A binder for this site on an AMP-binding domain-containing protein from Hyphomicrobium had to accommodate a chemically mixed, mostly helical surface. Acidic residues (E51, E63, D72, D74) lay among arginines (R64, R70) and rings (F40, H44, Y67, Y71), so charges needed partners while flat faces needed cover.

Target sequence: MRKSIGTSAALDIIGDFQDVLRDRLYEFEKCKDASPAAQFKVLHDLSTTAETLGLLELALASERLVYQLRYDPDAPYDSDLSAAVVDAGGRAIHAIEDYLRHASH

Starting nanobody: QVQLQESGGGLVQAGGSLRLSCVASGRTFGLFYMVWFRQAPGKERKFVAAIHGLAPKEAESVKGRFTISRDNAKNTVHLQMNSLKPEDTAVYYCHSDRYDGEVEYWGKGTQVTVSS

Folding the sequences together gives this model.
């Protein structure tokens, strides 16, 4: 049995963005020891991807971490902000996956 | 290609308020991270506040007293400073940074002096 709750084109775009989002989250986890400039790029891309998808929790967490890493380097590493990105990323992936599952049926 | 001009600094009594402005001339303003830094005499330059898109962030030492905002139509960023303390005395610098990290700009700074 198949259900659709959006246009076929919109569902394809959302599915493509889920794949991009997974890649961005993987890059974020991988870049923990990278230079601040590399981390900035990854988090900026993650924030804009999340904003495009309306995933405001993830977008905000990513943007706050950008501010800390890029502009407030004297602040100690904030494991709470990093964890917030990971946690919001997981919730975002799960929510998109559930949406697409229901829409494609 | 982008020039930043700060204004609004001056001498103010403790507990008072000032509003700093930073006007960006040149290219489209909306794609830039806009940041305020300050440098007290004999100290390193320190982060004060930043704004790019969704929400501003102020340094913990000024949270609740300072608010950053932007007006993209006028290419202007503001720093509203309330409940000023002598420890806020510094030169305040406007800083601009593209999202791709290739280009950054600094203003010349504006002096803020808070007397008791």
């Amino acid at each position: 049995m198949r259900k659709s709750i959006g246009t076929s084109a919109a569902l394809d775009i959302i599915g493509d963005f889920q794949d991009v989002l997974r890649d961005r989250l993987y890059e974020f986890e991988k870049c923990k020891d990278a230079s601040p400039a590399a981390q900035f790029k990854v988090l900026h891309d993650l924030s804009t991807t999340a904003e495009t998808l309306g995933l405001l929790e993830l977008a905000l967490a990513s943007e706050r971490l950008v501010y800390q890493l890029r502009y407030d380097p004297d602040a100690p590493y904030d494991s709470d902000l990093s964890a917030a990105v990971v946690d919001a990323g997981g919730r975002a992936i799960h929510a998109i996956e559930d949406y697409l599952r229901h829409a494609s049926h | 290609q982008v020039q930043l001009q700060e204004s609004g600094g001056g001498l103010v009594q403790a507990g008072g308020s000032l509003r700093l402005s930073c006007v960006a001339s040149g290219r489209t303003f909306g794609l830039f991270y806009m940041v305020w830094f300050r440098q007290a005499p004999g100290k390193e330059r320190k982060f004060v506040a930043a704004i790019h898109g969704l929400a501003p962030k102020e340094a913990e030492s000024v949270k609740g007293r300072f608010t950053i905002s932007r007006d993209n139509a006028k290419n202007t960023v503001h720093l509203q400073m309330n409940s000023l303390k002598p420890e806020d005395t510094a030169v305040y610098y406007c800083h601009s940074d593209r999202y791709d990290g290739e280009v950054e700009y600094w203003g010349k700074g504006t002096q803020v002096t808070v007397s008791s």

Residues were numbered sequentially along each chain, not by an antibody scheme. Nothing was made or assayed, and all structures and outcomes were computed. Each step modified the baseline, the best design up to that point.

The first step was H52R, in the binder's CDR2. The contacts of H52 were unknown because the starting design had no reliable pose. The variant was predicted to bind more tightly and became the baseline. R52 formed salt bridges with target E51 and E63 and a hydrogen bond to S47, with a backbone hydrogen bond to Y67. A long, positive side chain probably suited this acidic patch better than a short, mostly neutral histidine.

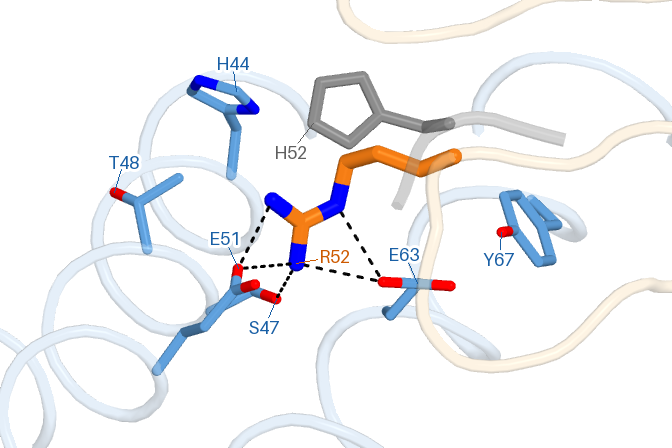
H52R with target E51, E63 and Y67; in close-ups, the old side chain is gray, the new one orange and target residues blue. Here and below, any dashes link polar atoms that lie close in one sampled model; some don't hold up in repeat predictions, and the text doesn't count them.

Step 2 paired P56T in CDR2 with D97E in CDR3. P56 had grazed target R64 and Y67, while D97 formed a salt bridge with R70 and both hydrogen-bonded to and lay against Y71. According to the prediction, the pair made the binder far worse at holding the target. No dependable pose emerged, and neither swap could be blamed individually.

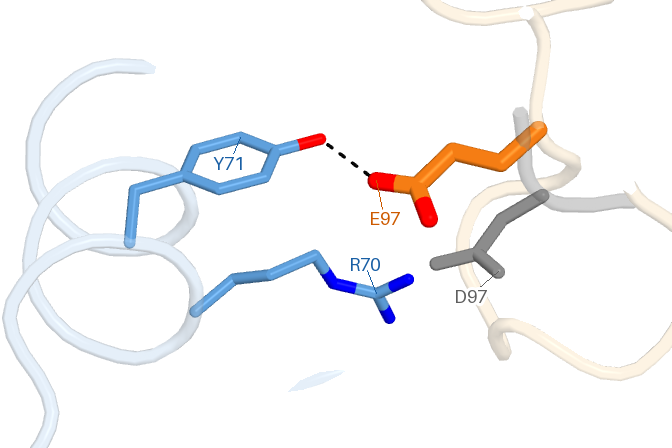
D97E with target R70 and Y71.

Step 3 introduced G101R at a CDR3 glycine that skimmed target F40 and R70. Computed binding was roughly flat, and the baseline stayed. R101 rested against R70 and hydrogen-bonded to its backbone, but brought like charges together. Binder CDR2 gained contacts with target E63 and R64, while binder F32 left H44 and R52 lost S47. The gains and costs may have cancelled.

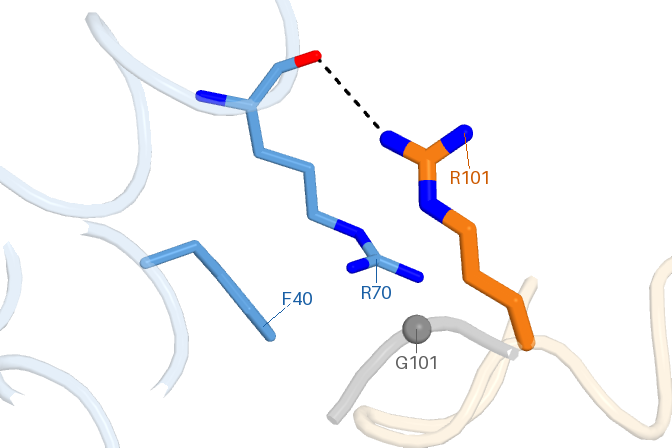
G101R with target F40 and R70.

Step 4 combined G53R, at a CDR2 glycine in marginal contact with target E63, with D97E at the partner of target R70 and Y71. Against the baseline, the pair likely lost on binding. The model found no settled pose from which to infer a cause.

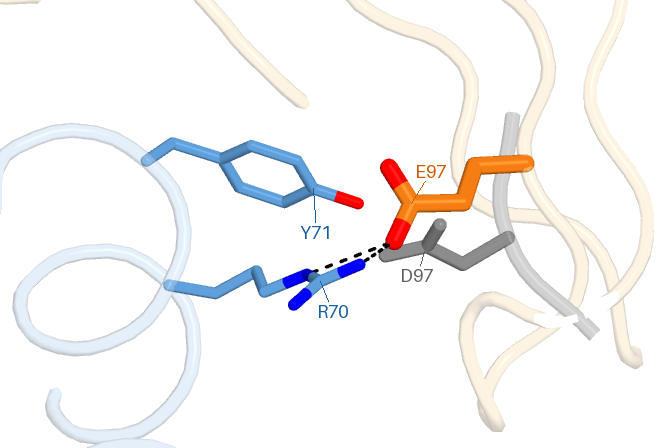
D97E with target R70 and Y71.

Step 5 made I51M, at a CDR2 residue that brushed target Y67, together with D97I. This variant was predicted to bind far more loosely and could not be placed reliably. Isoleucine could supply neither the salt bridge to target R70 nor the side-chain hydrogen bond to Y71, a plausible cost, although I51M may have contributed.

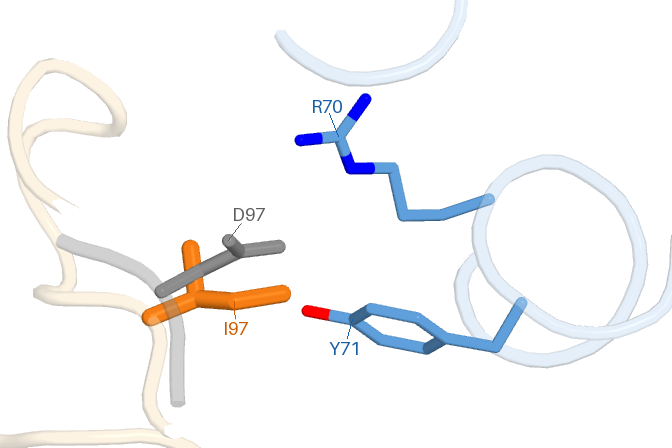
D97I overlaid on the baseline pose, with target R70 and Y71.

Step 6 changed two binder rings through F32I and Y99V. F32, in CDR1, had lain against target H44, and Y99, in CDR3, had just reached F40. The modelled hold on the target became much worse, with no dependable pose. Smaller, branched side chains may have covered the target's rings poorly, but the swaps were not separated.

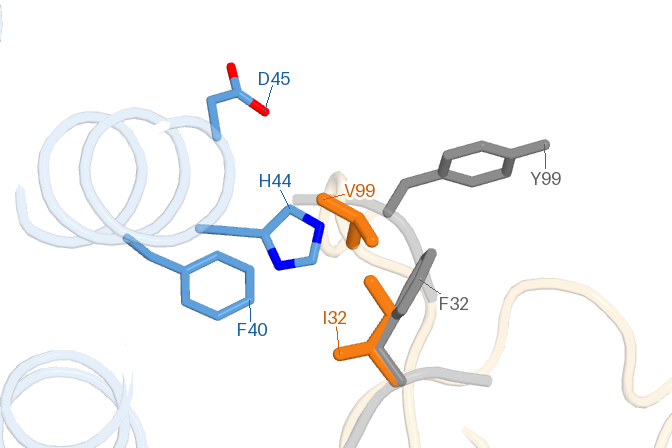
Y99V and F32I overlaid on the baseline pose, with target F40 and H44.

Step 7 brought A50W and R52N into CDR2. A50 had sat against target Y67, and R52 had bridged E51 and E63. Predicted binding went sharply down, and the pose became uncertain. Asparagine lacked the charge and reach for those bridges, and tryptophan may have crowded Y67; either could have been responsible.

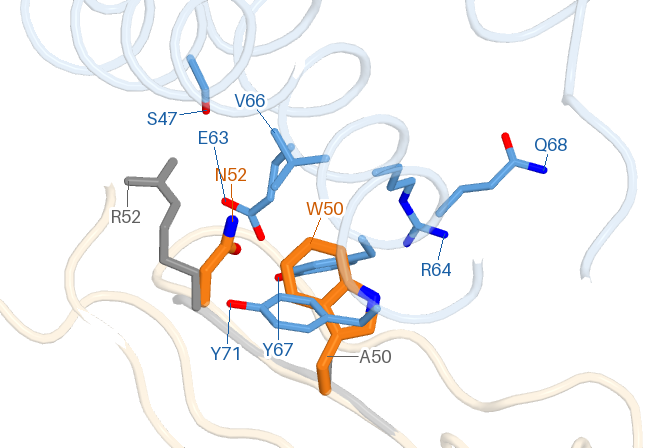
R52N and A50W overlaid on the baseline pose, with target E63 and Y67.

Step 8 tested G53A alone, at the glycine bordering target E63. It likely tied on binding and was not kept. A53 made a backbone hydrogen bond to E63, and binder A55 settled against target R64. A methyl group was apparently tolerated without adding much.

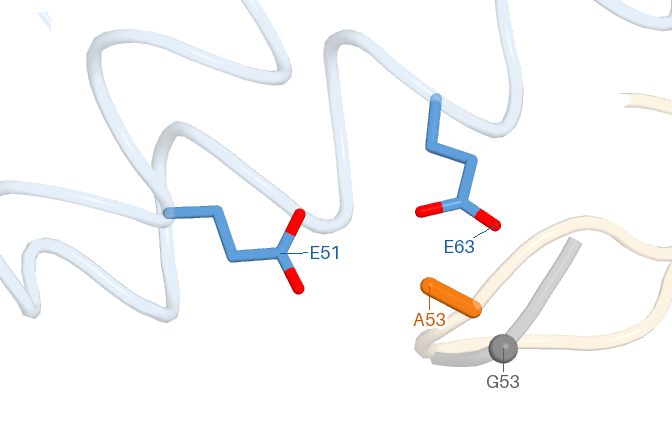
G53A with target E51 and E63.

Step 9 was Y33P. This CDR1 tyrosine had nestled among target F40, H44, V66, Y67 and Y71 and hydrogen-bonded to H44. The variant was predicted to bind much more loosely, with no trustworthy pose. Proline removed both ring and hydroxyl, probably leaving this largely aromatic patch unfilled, and may also have distorted the backbone.

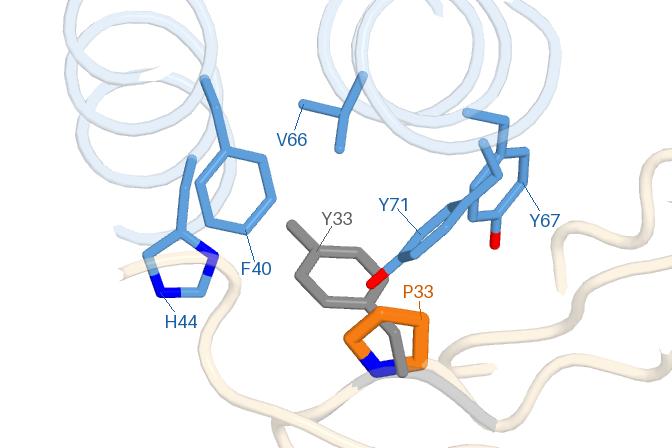
Y33P overlaid on the baseline pose, with target F40, H44, V66, Y67 and Y71.

Step 10 joined T28S, at a CDR1 position without steady target contact, to P56T, at the proline grazing target R64 and Y67. According to the prediction, the binder held the target better, and both swaps entered the baseline. S28 made no steady contact either, but T56 formed a backbone hydrogen bond to R64. Binder A55 now lay against target L60, E63 and R64, although binder F32 left H44. Removing proline may have let CDR2 settle onto the helix, but P56T had also been in the unfavorable step 2, and neither swap was isolated.

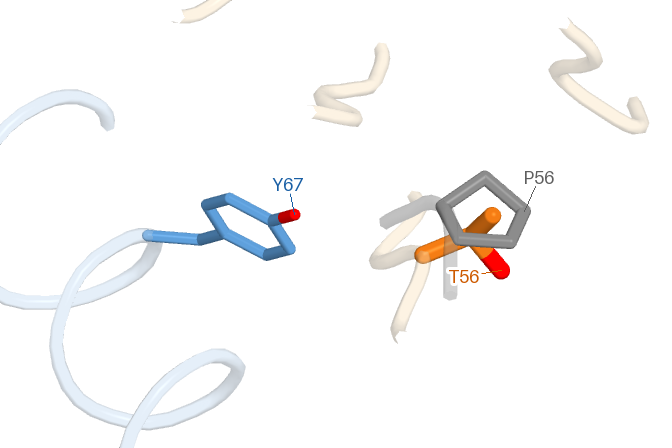
P56T with target Y67.

Step 11 made K57L, where the CDR2 lysine lay along target Y67 and Q68. Computed binding fell relative to the baseline. Leucine kept those contacts, and binder R52 and A55 gained packing against Y67. However, A55 lost its backbone hydrogen bond to target E63 and its contact with R64, and binder Y33 no longer rested on H44. The cost seemed to lie in these shifts around the leucine.

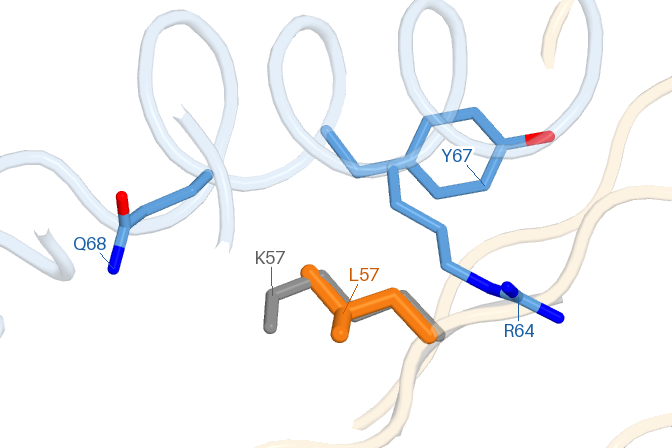
K57L with target R64, Y67 and Q68.

Step 12 combined Y33L, at the tyrosine amid the target's rings, with Y99D, whose tyrosine now lay against target F40 and H44. The pair likely lost heavily on binding and gave no reliable pose. As in steps 6 and 9, removing aromatic cover was a plausible cause, though the share of each swap was unknown.

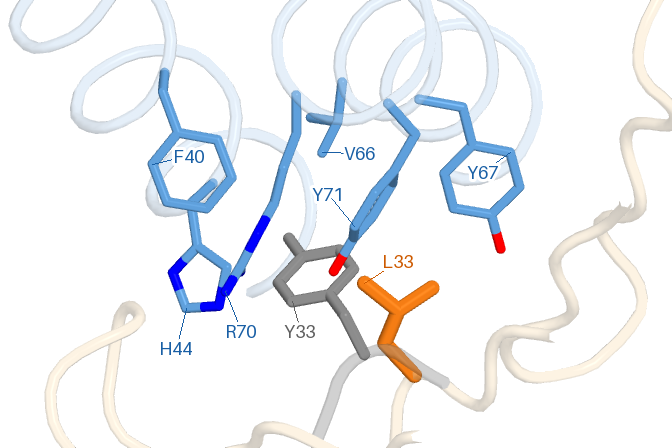
Y33L with target F40, H44, V66, Y67 and Y71.

Step 13 introduced L54N at a CDR2 leucine that made a backbone hydrogen bond to target E63. Much looser binding was predicted, without a settled pose. That bond did not explain the result, since asparagine could also have formed it. A nonpolar side chain may have been preferable near target L56 and L60.

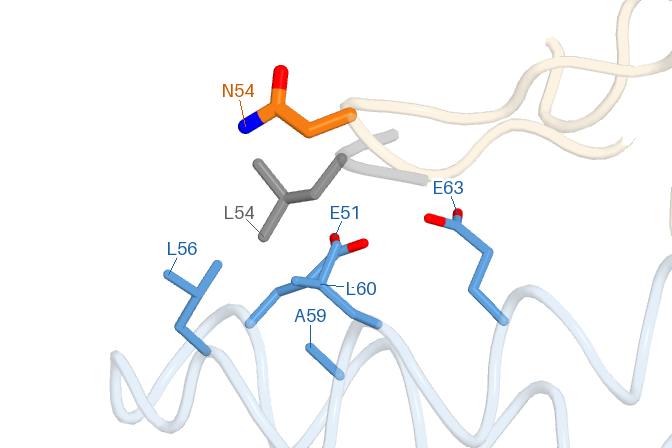
L54N overlaid on the baseline pose, with target L56, L60 and E63.

Step 14 paired R52Q with H95Y. R52 had bridged target E51 and E63 and lain against H44, while H95, in CDR3, had only brushed Y71. The binder's modelled hold became far worse, and it could not be placed with confidence. As with R52N, the lost positive charge was a reasonable suspect, but a second swap again prevented attribution.

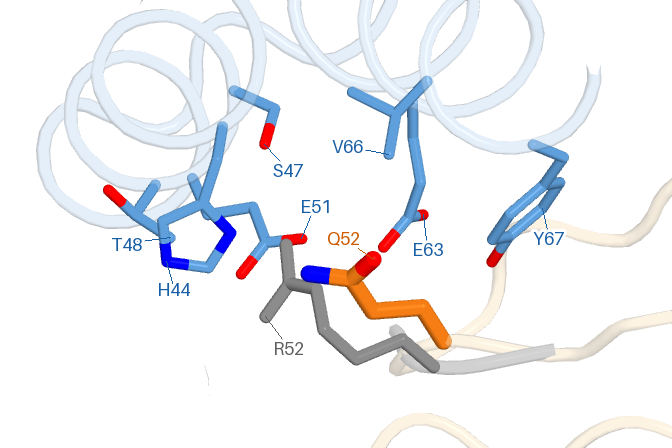
R52Q overlaid on the baseline pose, with target H44, E51 and E63.

Step 15 made G53K and L54Q, at neighboring residues whose backbones both hydrogen-bonded to target E63. Predicted binding went down. K53 formed a salt bridge with target E51, but binder R52 lost its own, and Q54 only skimmed L60. Binder positions 53, 54 and 55 all lost their backbone bonds to E63. Those losses, or another polar residue at 54, may have outweighed new packing on target Y67 and L81.

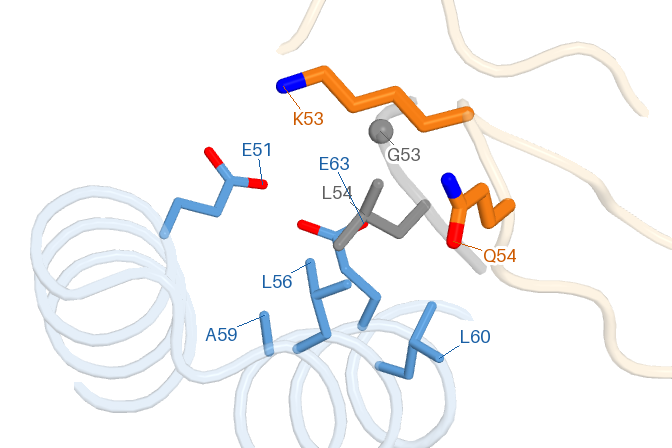
L54Q and G53K with target E51, L60 and E63.

Step 16 applied G53R and D97E again, now alongside S28 and T56. G53 had made a backbone hydrogen bond to target E63, and D97 had engaged R70 and Y71. The pair likely won on binding and was carried forward. R53 lay against target E51 and took over that salt bridge from R52, which gained packing on Y67. E97 preserved the bridge to R70 and the hydrogen bond to Y71. Giving each target glutamate its own arginine may have helped, but the contrast with step 4 suggested that any benefit depended on the swaps from step 10.

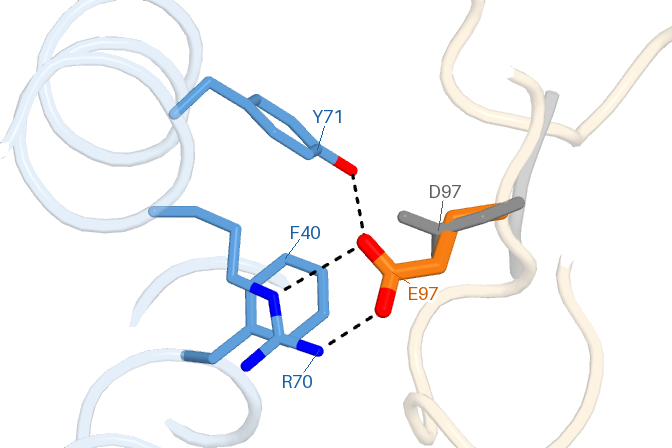
D97E with target F40, R70 and Y71.

Step 17 combined K57L, at the lysine along target Y67 and Q68, with G101A, at the glycine skimming F40 and R70. The variant was predicted to bind more tightly and became the baseline. L57 retained the lysine's contacts, A101 made no steady contact, and binder Y99 gained packing on target F40. Alanine may have steadied CDR3, or leucine may have suited the altered CDR2 better than in step 11; the contacts did not settle this.

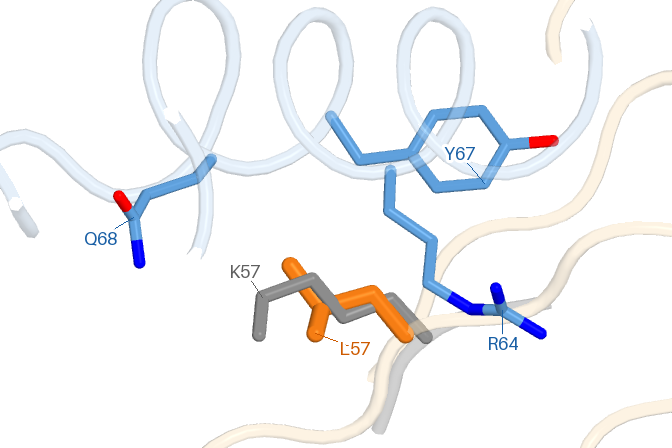
K57L with target R64, Y67 and Q68.

That design was the best overall, carrying T28S, H52R, G53R, P56T, K57L, D97E and G101A. It was predicted to bind far better than the start, with moderate confidence in the modelled interface.

Final nanobody: QVQLQESGGGLVQAGGSLRLSCVASGRSFGLFYMVWFRQAPGKERKFVAAIRRLATLEAESVKGRFTISRDNAKNTVHLQMNSLKPEDTAVYYCHSERYDAEVEYWGKGTQVTVSS

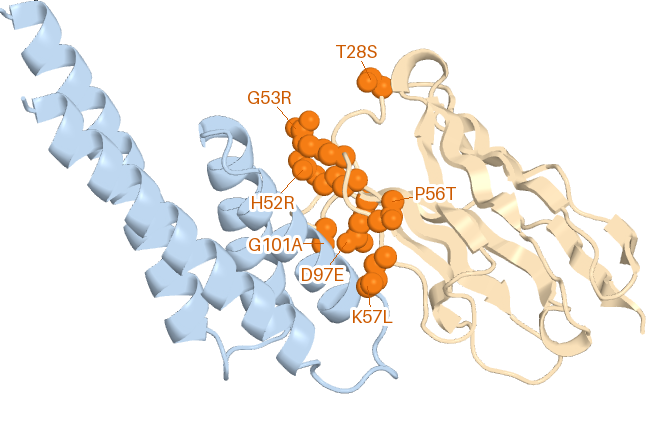
The final complex, with the target pale blue, the binder pale orange and side chains that differ from the start as orange spheres.

The predictions favored long, positive side chains facing target E63 and E51, supplied by binder R52 and, in the later background, R53. They also favored an acid at binder position 97 for target R70 and Y71, and aromatic cover from Y33 and Y99 over target F40 and H44. Binder A50 and L57 flanked target Y67, while A55 and T56 made backbone hydrogen bonds along the same helix. Binder V35, F37 and F47 enclosed target Y71, and binder K46 paired with D74, although these four were never varied.

The clearest swaps to avoid were proline at binder position 33 and asparagine at 54. Neutral residues at 52 or 97, bulk at 50 and loss of the ring at 99 were disfavored only in combinations. Since G53R with D97E, P56T and K57L each appeared in both losing and winning designs, the predictions favored judging a swap together with the rest of the sequence.